The starting design is an antibody Fv that sits on an acidic, largely helical surface of a carrier domain-containing protein from Mycobacteriales.

Target: METPSQPDVLRVSGSSHVREFLIEFIAEELELPTADVNDFSELVGDLGFDSLSFALGVSEIKGRFGIQLTKDDVFECKTLGALIELVESRL

Starting design: VH: QVQLKQSGAELVRPGASVKLSCKASGYTFTGKNINWLKKRPGQGLEWIARIYRKSGRVYYNENFKDKATLTAEKSSSNVYMQLSSLTSEDSAVYFCARKLIIRTPSGRQRTLVWGTGTTVTVSS VL: DIVMTQSQKFMSTSGGDRVSITCKTSQNIRSSVAWFQQKPGQSPKLLIYSASNRYTGVSDRFTGSGSGTEFIFTISYAQSEDLADYFCHQRFLQPLTFGAGTKLELK

Backbone model:
């Protein structure tokens, strides 16, 4: 059994709030099943972000978390997992 | 293929409100967001707002935030736009439109597929 | 707001000629332009997306080109069924904006 000896649940809970928000936003914006959106998904290559997608993402992150990113900040993440980490690092 | 059916023409008095409907139908895909647009004779199209049916998110053009209110039914594909405090400037054809996603070898491209339009006439 | 400018309100054709319509934008929008055709009493129809790609079923007489701030829509051999209003559209940023349109008329 490979259960952690000290649960990382508290940190995962914070990560879950950002992750859940971003997955739901992206799935609805890009009209994808939520099952097709995960941490390894490339924003451009897999999900199909365009300029409007990046602009709306920046706006929604600011509205939900108070974090001001640029479109380039989001673009440079490459994957959803990296974007989640960026947002969490700015909380 | 998804079709957008809009409610019939409206003749209304100044100062009144009107509620326009847009219903997505079709076998393959029902759009999850609906845009509303205004077309007056001799003028370009104006984007009013967009509603995301599942989340209820709405983005308004600032010029229309005090004029238009978008709602969606949770149990159907119906989307509504209410126009308030009507004036002669509100006489126009109003379109709903959905995002069309086009898959290409280089990725996904996006554009609009338009509904049938609803003419609103504000009489004196 | 991104302003989409079609300086020509009207264009005339004698039939069989080349017609070109220009759309200029107030800022660089890369290739995020679509071109629509609208006939009286009808909904707009997509002809060109992403500046230069023809939508399915659109005649190869219709072409689009340009990037950045200037985009050109061309009809290589104008025919009577091409008499319509043509407008450009951007989805680079909100609010979504449109050109005022160019009406192609018979001369």
């Amino acid at each position: 059994m490979e259960t952690p000896s000290q649960p990382d649940v508290l940190r995962v809970s914070g990560s879950s709030h950002v992750r859940e928000f971003l997955i739901e936003f992206i799935a609805e914006e890009l009209e994808l099943p939520t099952a097709d959106v995960n941490d390894f998904s490339e924003l451009v290559g897999d999900l199909g972000f365009d300029s409007l997608s990046f602009a709306l993402g920046v706006s929604e992150i600011k509205g939900r978390f108070g974090i001001q990113l640029t479109k380039d900040d989001v673009f440079e993440c490459k994957t959803l997992g990296a974007l989640i980490e960026l947002v969490e690092s700015r909380l | 293929q998804v079709q957008l059916k809009q409610s019939g023409a409206e003749l209304v008095r100044p100062g009144a409100s009107v509620k326009l409907s847009c219903k997505a139908s079709g076998y393959t895909f029902t759009g999850k967001n609906i845009n509303w647009l205004k077309k007056r004779p001799g003028q370009g199209l104006e984007w009013i707002a967009r509603i995301y049916r599942k989340s209820g998110r709405v983005y308004y053009n600032e010029n229309f935030k005090d004029k238009a209110t978008l709602t969606a039914e949770k149990s159907s594909s119906n989307v509504y736009m209410q126009l308030s405090s009507l004036t002669s400037e509100d006489s126009a054809v109003y379109f709903c439109a959905r995002k069309l996603i086009i898959r290409t070898p280089s990725g996904r491209q996006r554009t609009l597929v338009w509904g049938t339009g609803t003419t609103v006439t504000v009489s004196s | 707001d991104i302003v989409m400018t079609q300086s020509q309100k009207f264009m005339s054709t004698s039939g069989g000629d080349r017609v070109s319509i220009t759309c200029k934008t107030s800022q660089n929008i890369r290739s995020s332009v679509a071109w629509f055709q609208q006939k009286p009493g009808q909904s707009p129809k997509l002809l060109i997306y992403s500046a230069s790609n023809r939508y399915t079923g659109v005649s190869d007489r219709f072409t689009g080109s340009g990037s950045g701030t200037e985009f050109i829509f061309t009809i290589s051999y104008a025919q009577s069924e091409d008499l319509a209003d043509y407008f450009c559209h951007q989805r680079f940023l909100q609010p979504l904006t449109f050109g005022a349109g160019t009406k192609l008329e018979l001369k």

All structures and outcomes here are computed predictions, untested by experiment. H: and L: mark the binder's heavy and light chains, target residues have no prefix, and numbering is sequential along each chain.

In CDR-H2, H:Y52, H:K54, H:S55 and H:R57 gather around E28 and E29, while H:Y59 lies against L56 and E60. H:N33 and H:I101 meet E31. From CDR-H3, H:K99 pairs with E29 and H:R110 with D50, and CDR-L3 covers D50, S51 and L52. Each trial makes replacements in the parent, the best design so far.

Trial 1. Is H:S55->N with H:R57->N and H:Y59->D an upgrade over the starting design for binding?

Result: No, it is a large predicted downgrade, and the parent stays. In the parent, H:S55 hydrogen-bonds to E28, H:R57 forms salt bridges with E28 and E29, and H:Y59 hydrogen-bonds to E60. The variant cannot be placed reliably, but removing a positive charge and adding a negative one plausibly suits these glutamates poorly.

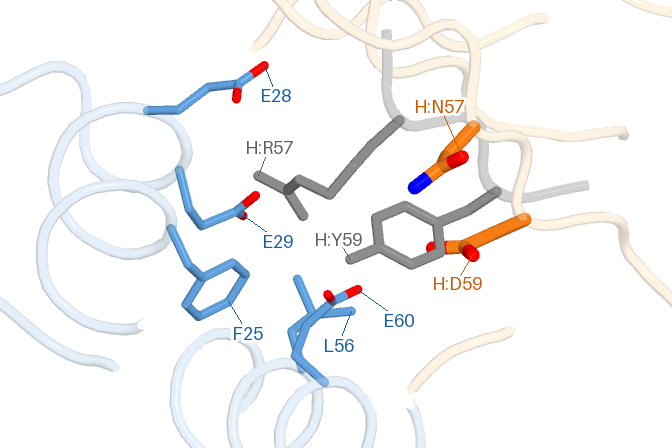
H:Y59->D and H:R57->N near F25, E28, E29, L56 and E60, with old side chains gray, new ones orange and target residues blue. Throughout, dashed lines are the polar contacts of just the one model drawn; the text follows the consensus of the predictions, so the two can differ.

Trial 2. Does binding survive H:K99->L and L:R91->M intact?

Result: Yes, and it is predicted to improve greatly, so both are carried forward. The salt bridges from H:K99 to E29 and L:R91 to D50 disappear, leaving leucine grazing E31 and methionine grazing L52. However, H:R110 now pairs with E29 as well as D50 and rests on L52, while H:I101 gains L30. Thinning a crowded cluster of positive charges may let H:R110 settle better.

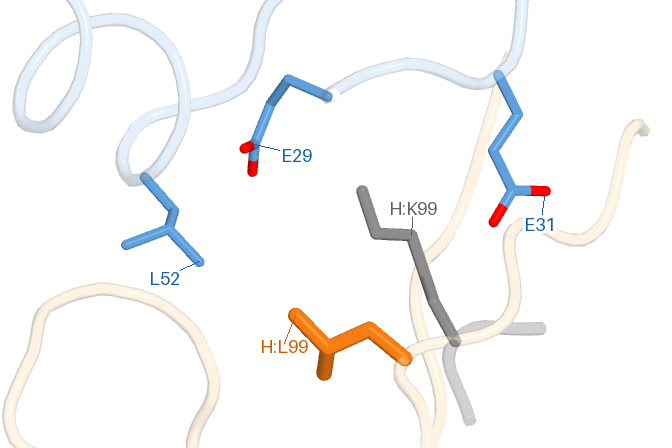
H:K99->L beside E29, E31 and L52.

Trial 3. Which label fits H:N33->Y with H:R110->K: beneficial, detrimental or neutral?

Result: Strongly detrimental in the prediction, so neither is kept. H:N33 only brushes E31 in the parent, whereas H:R110 engages E29, D50, L52 and S53. No dependable pose emerges. Lysine may fail to span arginine's partners, or tyrosine may be too bulky.

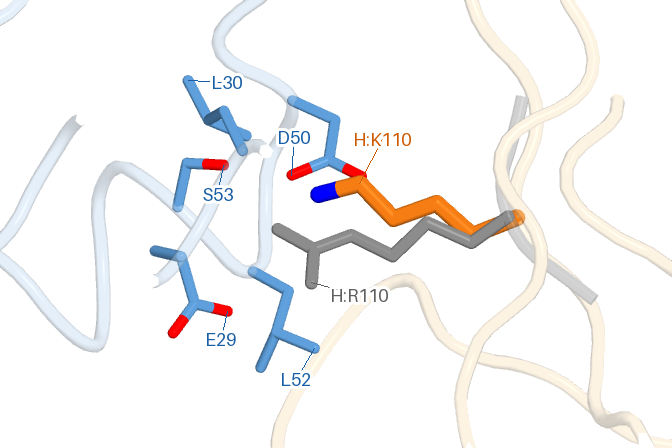
H:R110->K, overlaid on the parent's pose, near E29, D50, L52 and S53.

Trial 4. Do H:R57->L, H:Y59->K and L:F92->Y make an upgrade over the parent?

Result: No, they are modelled as a large downgrade and discarded. The replaced residues hold F25, E28 and E29 (H:R57), L56 and E60 (H:Y59), and S51 and L52 (L:F92). The new contacts are uncertain, but net charge is unchanged, suggesting that charge alone is not enough.

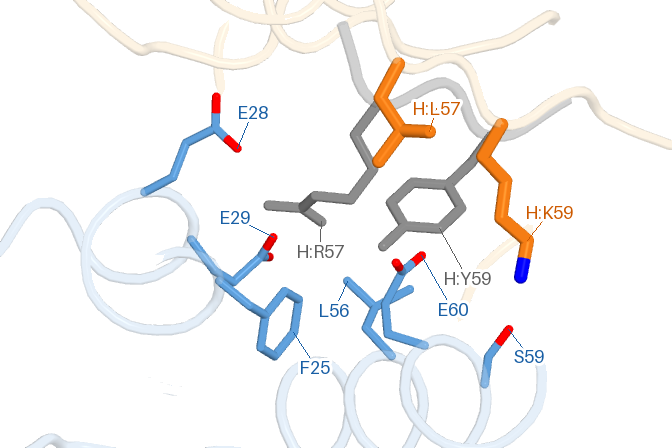
H:R57->L and H:Y59->K, overlaid on the parent's pose, near F25, E28, E29, L56 and E60.

Trial 5. Does binding come through H:R53->Y, H:L99->I and H:I101->F intact?

Result: Yes, predicted binding improves, and this becomes the parent. H:Y53 gives up arginine's faint contact with E28, H:I99 still grazes E31, and H:F101 lies on L30 and E31 as isoleucine did. The contacts change too little to explain the gain or credit any one replacement.

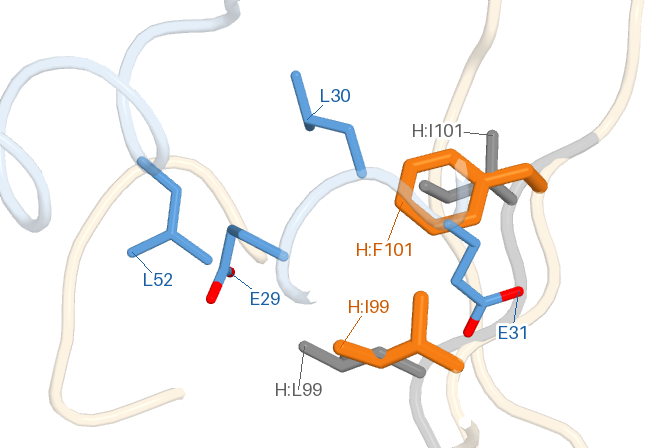
H:I101->F and H:L99->I beside E29, L30, E31 and L52.

Trial 6. Is H:K32->L with H:F101->L beneficial, detrimental or neutral?

Result: Neutral, as computed, so the parent stays. The salt bridge from H:K32 to E31 goes, but H:R98 forms one instead, perhaps compensating. H:L101 keeps the packing against L30 and E31, which suggests that a ring is not essential there.

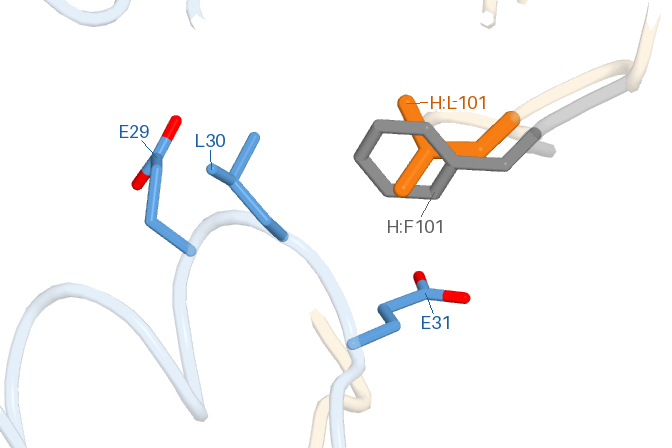
H:F101->L beside E29, L30 and E31.

Trial 7. Is the combination of H:R50->K, H:F101->M and L:F92->Y an upgrade for binding?

Result: No, a steep downgrade is predicted, and it is dropped. H:K50 trades arginine's marginal contact with L52 and L56 for a salt bridge to E29. H:M101 and L:Y92 preserve their predecessors' contacts, while H:R57 leaves F25. These modest shifts do not readily explain so large a loss.

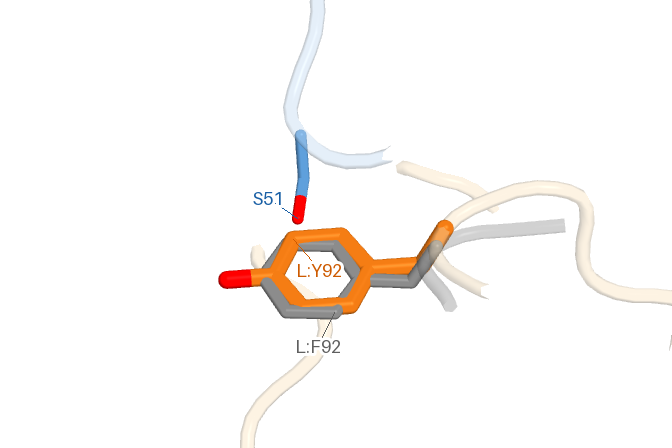
L:F92->Y beside S51.

Trial 8. Does binding survive H:Y52->H and H:Y59->H intact?

Result: No, it is expected to weaken, so the tyrosines stay. H:H52 still rests on E28 but loses the packing and hydrogen bond with E29, and H:H59 hardly reaches L56 and E60. H:R57 also slips off F25. Histidine is probably too short to stand in for tyrosine at one or both sites.

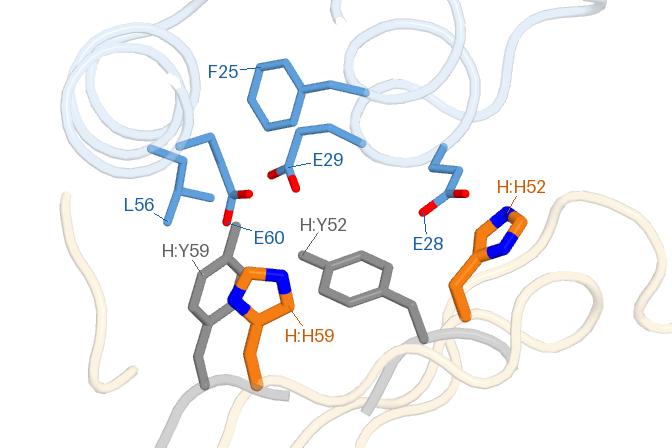
H:Y59->H and H:Y52->H near F25, E28, E29, L56 and E60.

Trial 9. Which label suits H:R57->G with L:L93->Q: beneficial, detrimental or neutral?

Result: Detrimental to modelled binding, and the parent stands. Glycine has no side chain to cover F25 or pair with E28 and E29. L:Q93 grazes only L52, where leucine also skimmed S51, A55 and K71. The missing arginine is the likelier cause, though it is not tested alone.

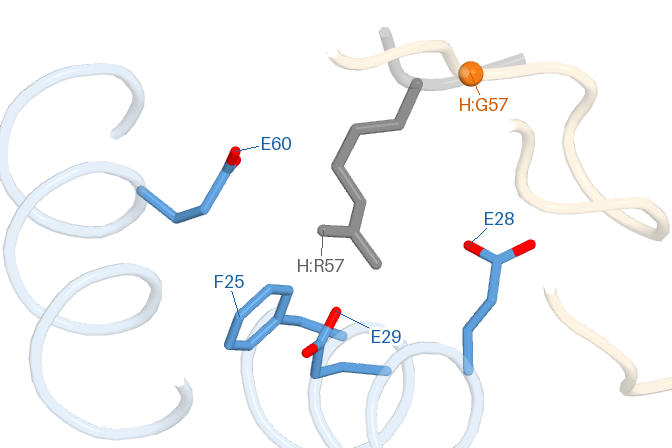
H:R57->G near F25, E28, E29 and E60.

Trial 10. Is H:S55->Y with H:R108->Q an upgrade over the parent?

Result: No, it is a large computed downgrade and is set aside. The binder adopts a different pose. H:Y55 lies against F25, L56 and E60 instead of hydrogen-bonding to E28, and H:Q108 meets L32 instead of the L30 backbone. Tyrosine may not fit serine's small space, although either replacement could drive the move.

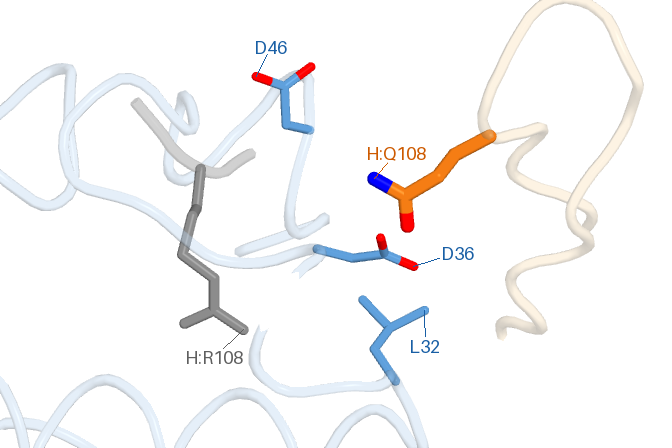
H:R108->Q near L32, D36 and D46, with the parent overlaid on the new pose.

Trial 11. Does binding remain intact after H:Y52->R, H:I99->M and H:R108->K?

Result: No, predicted binding weakens sharply, and none is kept. In the parent, H:Y52 lies across E28 and E29, H:I99 brushes E31, and H:R108 hydrogen-bonds to the L30 backbone. Without a trustworthy pose the cause is unclear, but extra positive charge evidently does not guarantee a gain.

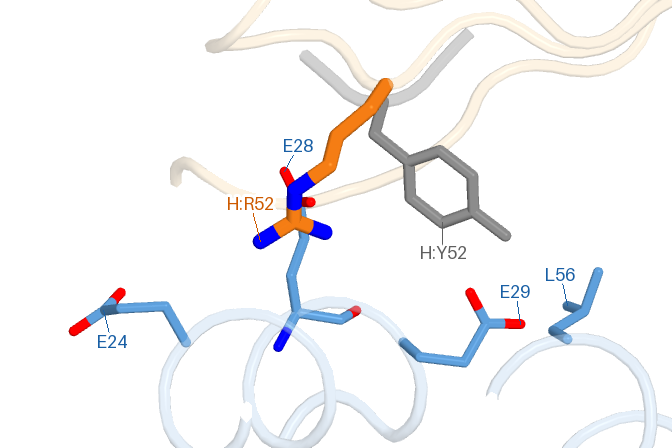
H:Y52->R, overlaid on the parent's pose, near E24, E28, E29 and L56.

Trial 12. Are H:R57->N, H:F101->Y and L:L93->I together beneficial, detrimental or neutral?

Result: Highly detrimental by prediction, leaving the parent in place. The variant's placement is uncertain. Short, neutral asparagine cannot reproduce the salt bridges from H:R57 to E28 and E29, though changes at H:F101, against L30 and E31, or at the loosely engaged L:L93 may contribute.

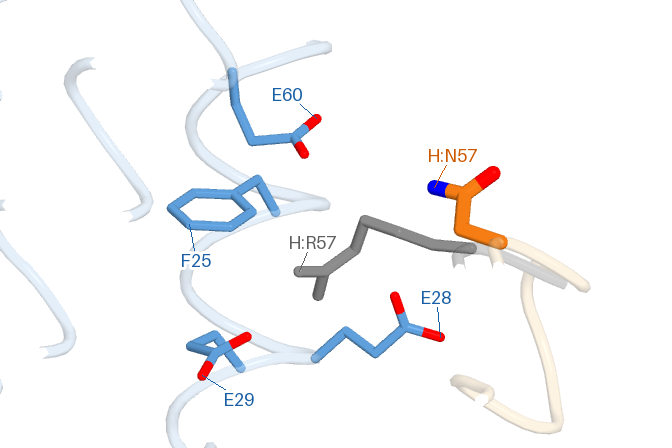
H:R57->N, overlaid on the parent's pose, near F25, E28, E29 and E60.

Trial 13. Is H:Y59->F with H:F101->M an upgrade for binding?

Result: No, it is modelled as a severe downgrade and dropped. No reliable pose is found. Phenylalanine lacks the hydroxyl that H:Y59 offers E60, which may matter. Yet H:M101, replacing the ring against L30 and E31, also features in trial 7's large loss, so the blame cannot be assigned.

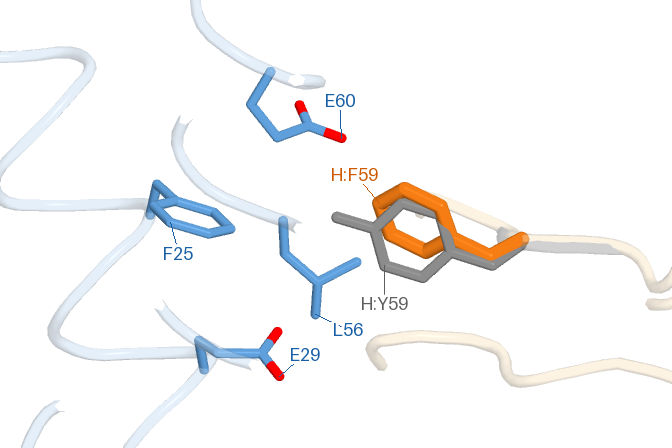
H:Y59->F, overlaid on the parent's pose, near F25, E29, L56 and E60.

Trial 14. Does binding survive H:Y53->V and H:Y59->L intact?

Result: No, computed binding weakens, and the parent stays. Neither H:Y53 nor H:V53 contacts the target steadily. H:L59 loses E60 and only skims L56, while H:R57 comes away from F25. This points to H:Y59->L, which removes both ring and hydroxyl, as the likelier cause.

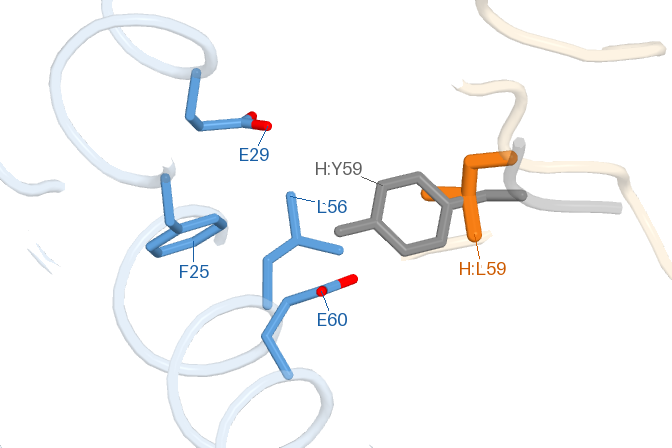
H:Y59->L near F25, E29, L56 and E60.

Trial 15. Which label fits H:K54->M with L:L93->P: beneficial, detrimental or neutral?

Result: Strongly detrimental to predicted binding, so neither is kept. The variant has no well-defined pose. Methionine cannot keep the parent's salt bridge from H:K54 to E24. L:L93 touches the target only lightly, but proline could distort the neighbouring L:F92 backbone, which hydrogen-bonds to S51 and L52.

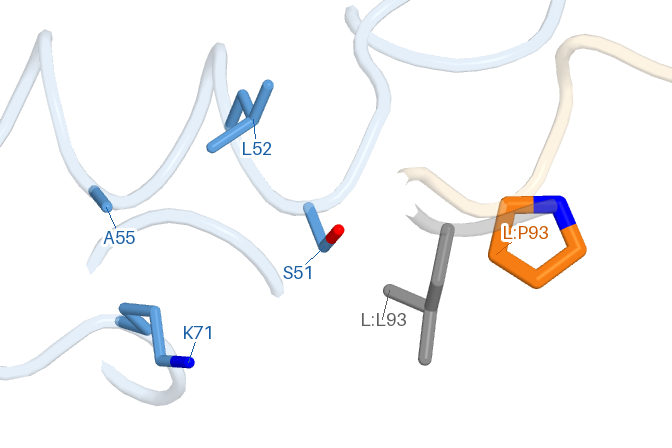
L:L93->P near S51, L52, A55 and K71.

The best design overall comes from trial 5. It carries H:R53->Y, H:K99->I, H:I101->F and L:R91->M, and is predicted to bind far better than the start.

Final design: VH: QVQLKQSGAELVRPGASVKLSCKASGYTFTGKNINWLKKRPGQGLEWIARIYYKSGRVYYNENFKDKATLTAEKSSSNVYMQLSSLTSEDSAVYFCARILFIRTPSGRQRTLVWGTGTTVTVSS VL: DIVMTQSQKFMSTSGGDRVSITCKTSQNIRSSVAWFQQKPGQSPKLLIYSASNRYTGVSDRFTGSGSGTEFIFTISYAQSEDLADYFCHQMFLQPLTFGAGTKLELK

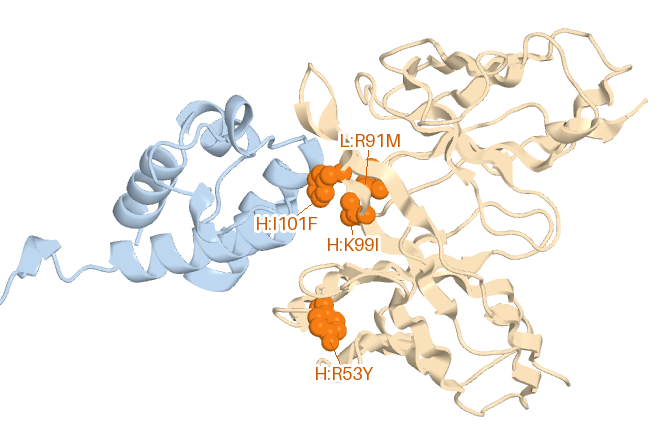
The final complex, with the target pale blue, the binder pale orange and side chains that differ from the start as orange spheres.

Against this target, the predictions favor well-placed positive charges: H:R57 reaching E28 and E29 while covering F25, H:R110 spanning E29 and D50, and perhaps H:K54 beside E24. They favor tyrosines that both pack and hydrogen-bond, H:Y52 at E28 and E29 and H:Y59 at L56 and E60, with small, polar H:S55 at E28. Phenylalanine or leucine at H:101 covers L30 and E31, and the L:F92 backbone holds S51 and L52. At H:99 and L:91, changed together, nonpolar side chains fare better than charged ones.

The predictions argue against shortening H:R57 or H:R110, replacing the contact tyrosines, enlarging H:S55, or putting methionine at H:101 or proline at L:93. Each warning is an inference from replacements made in combination.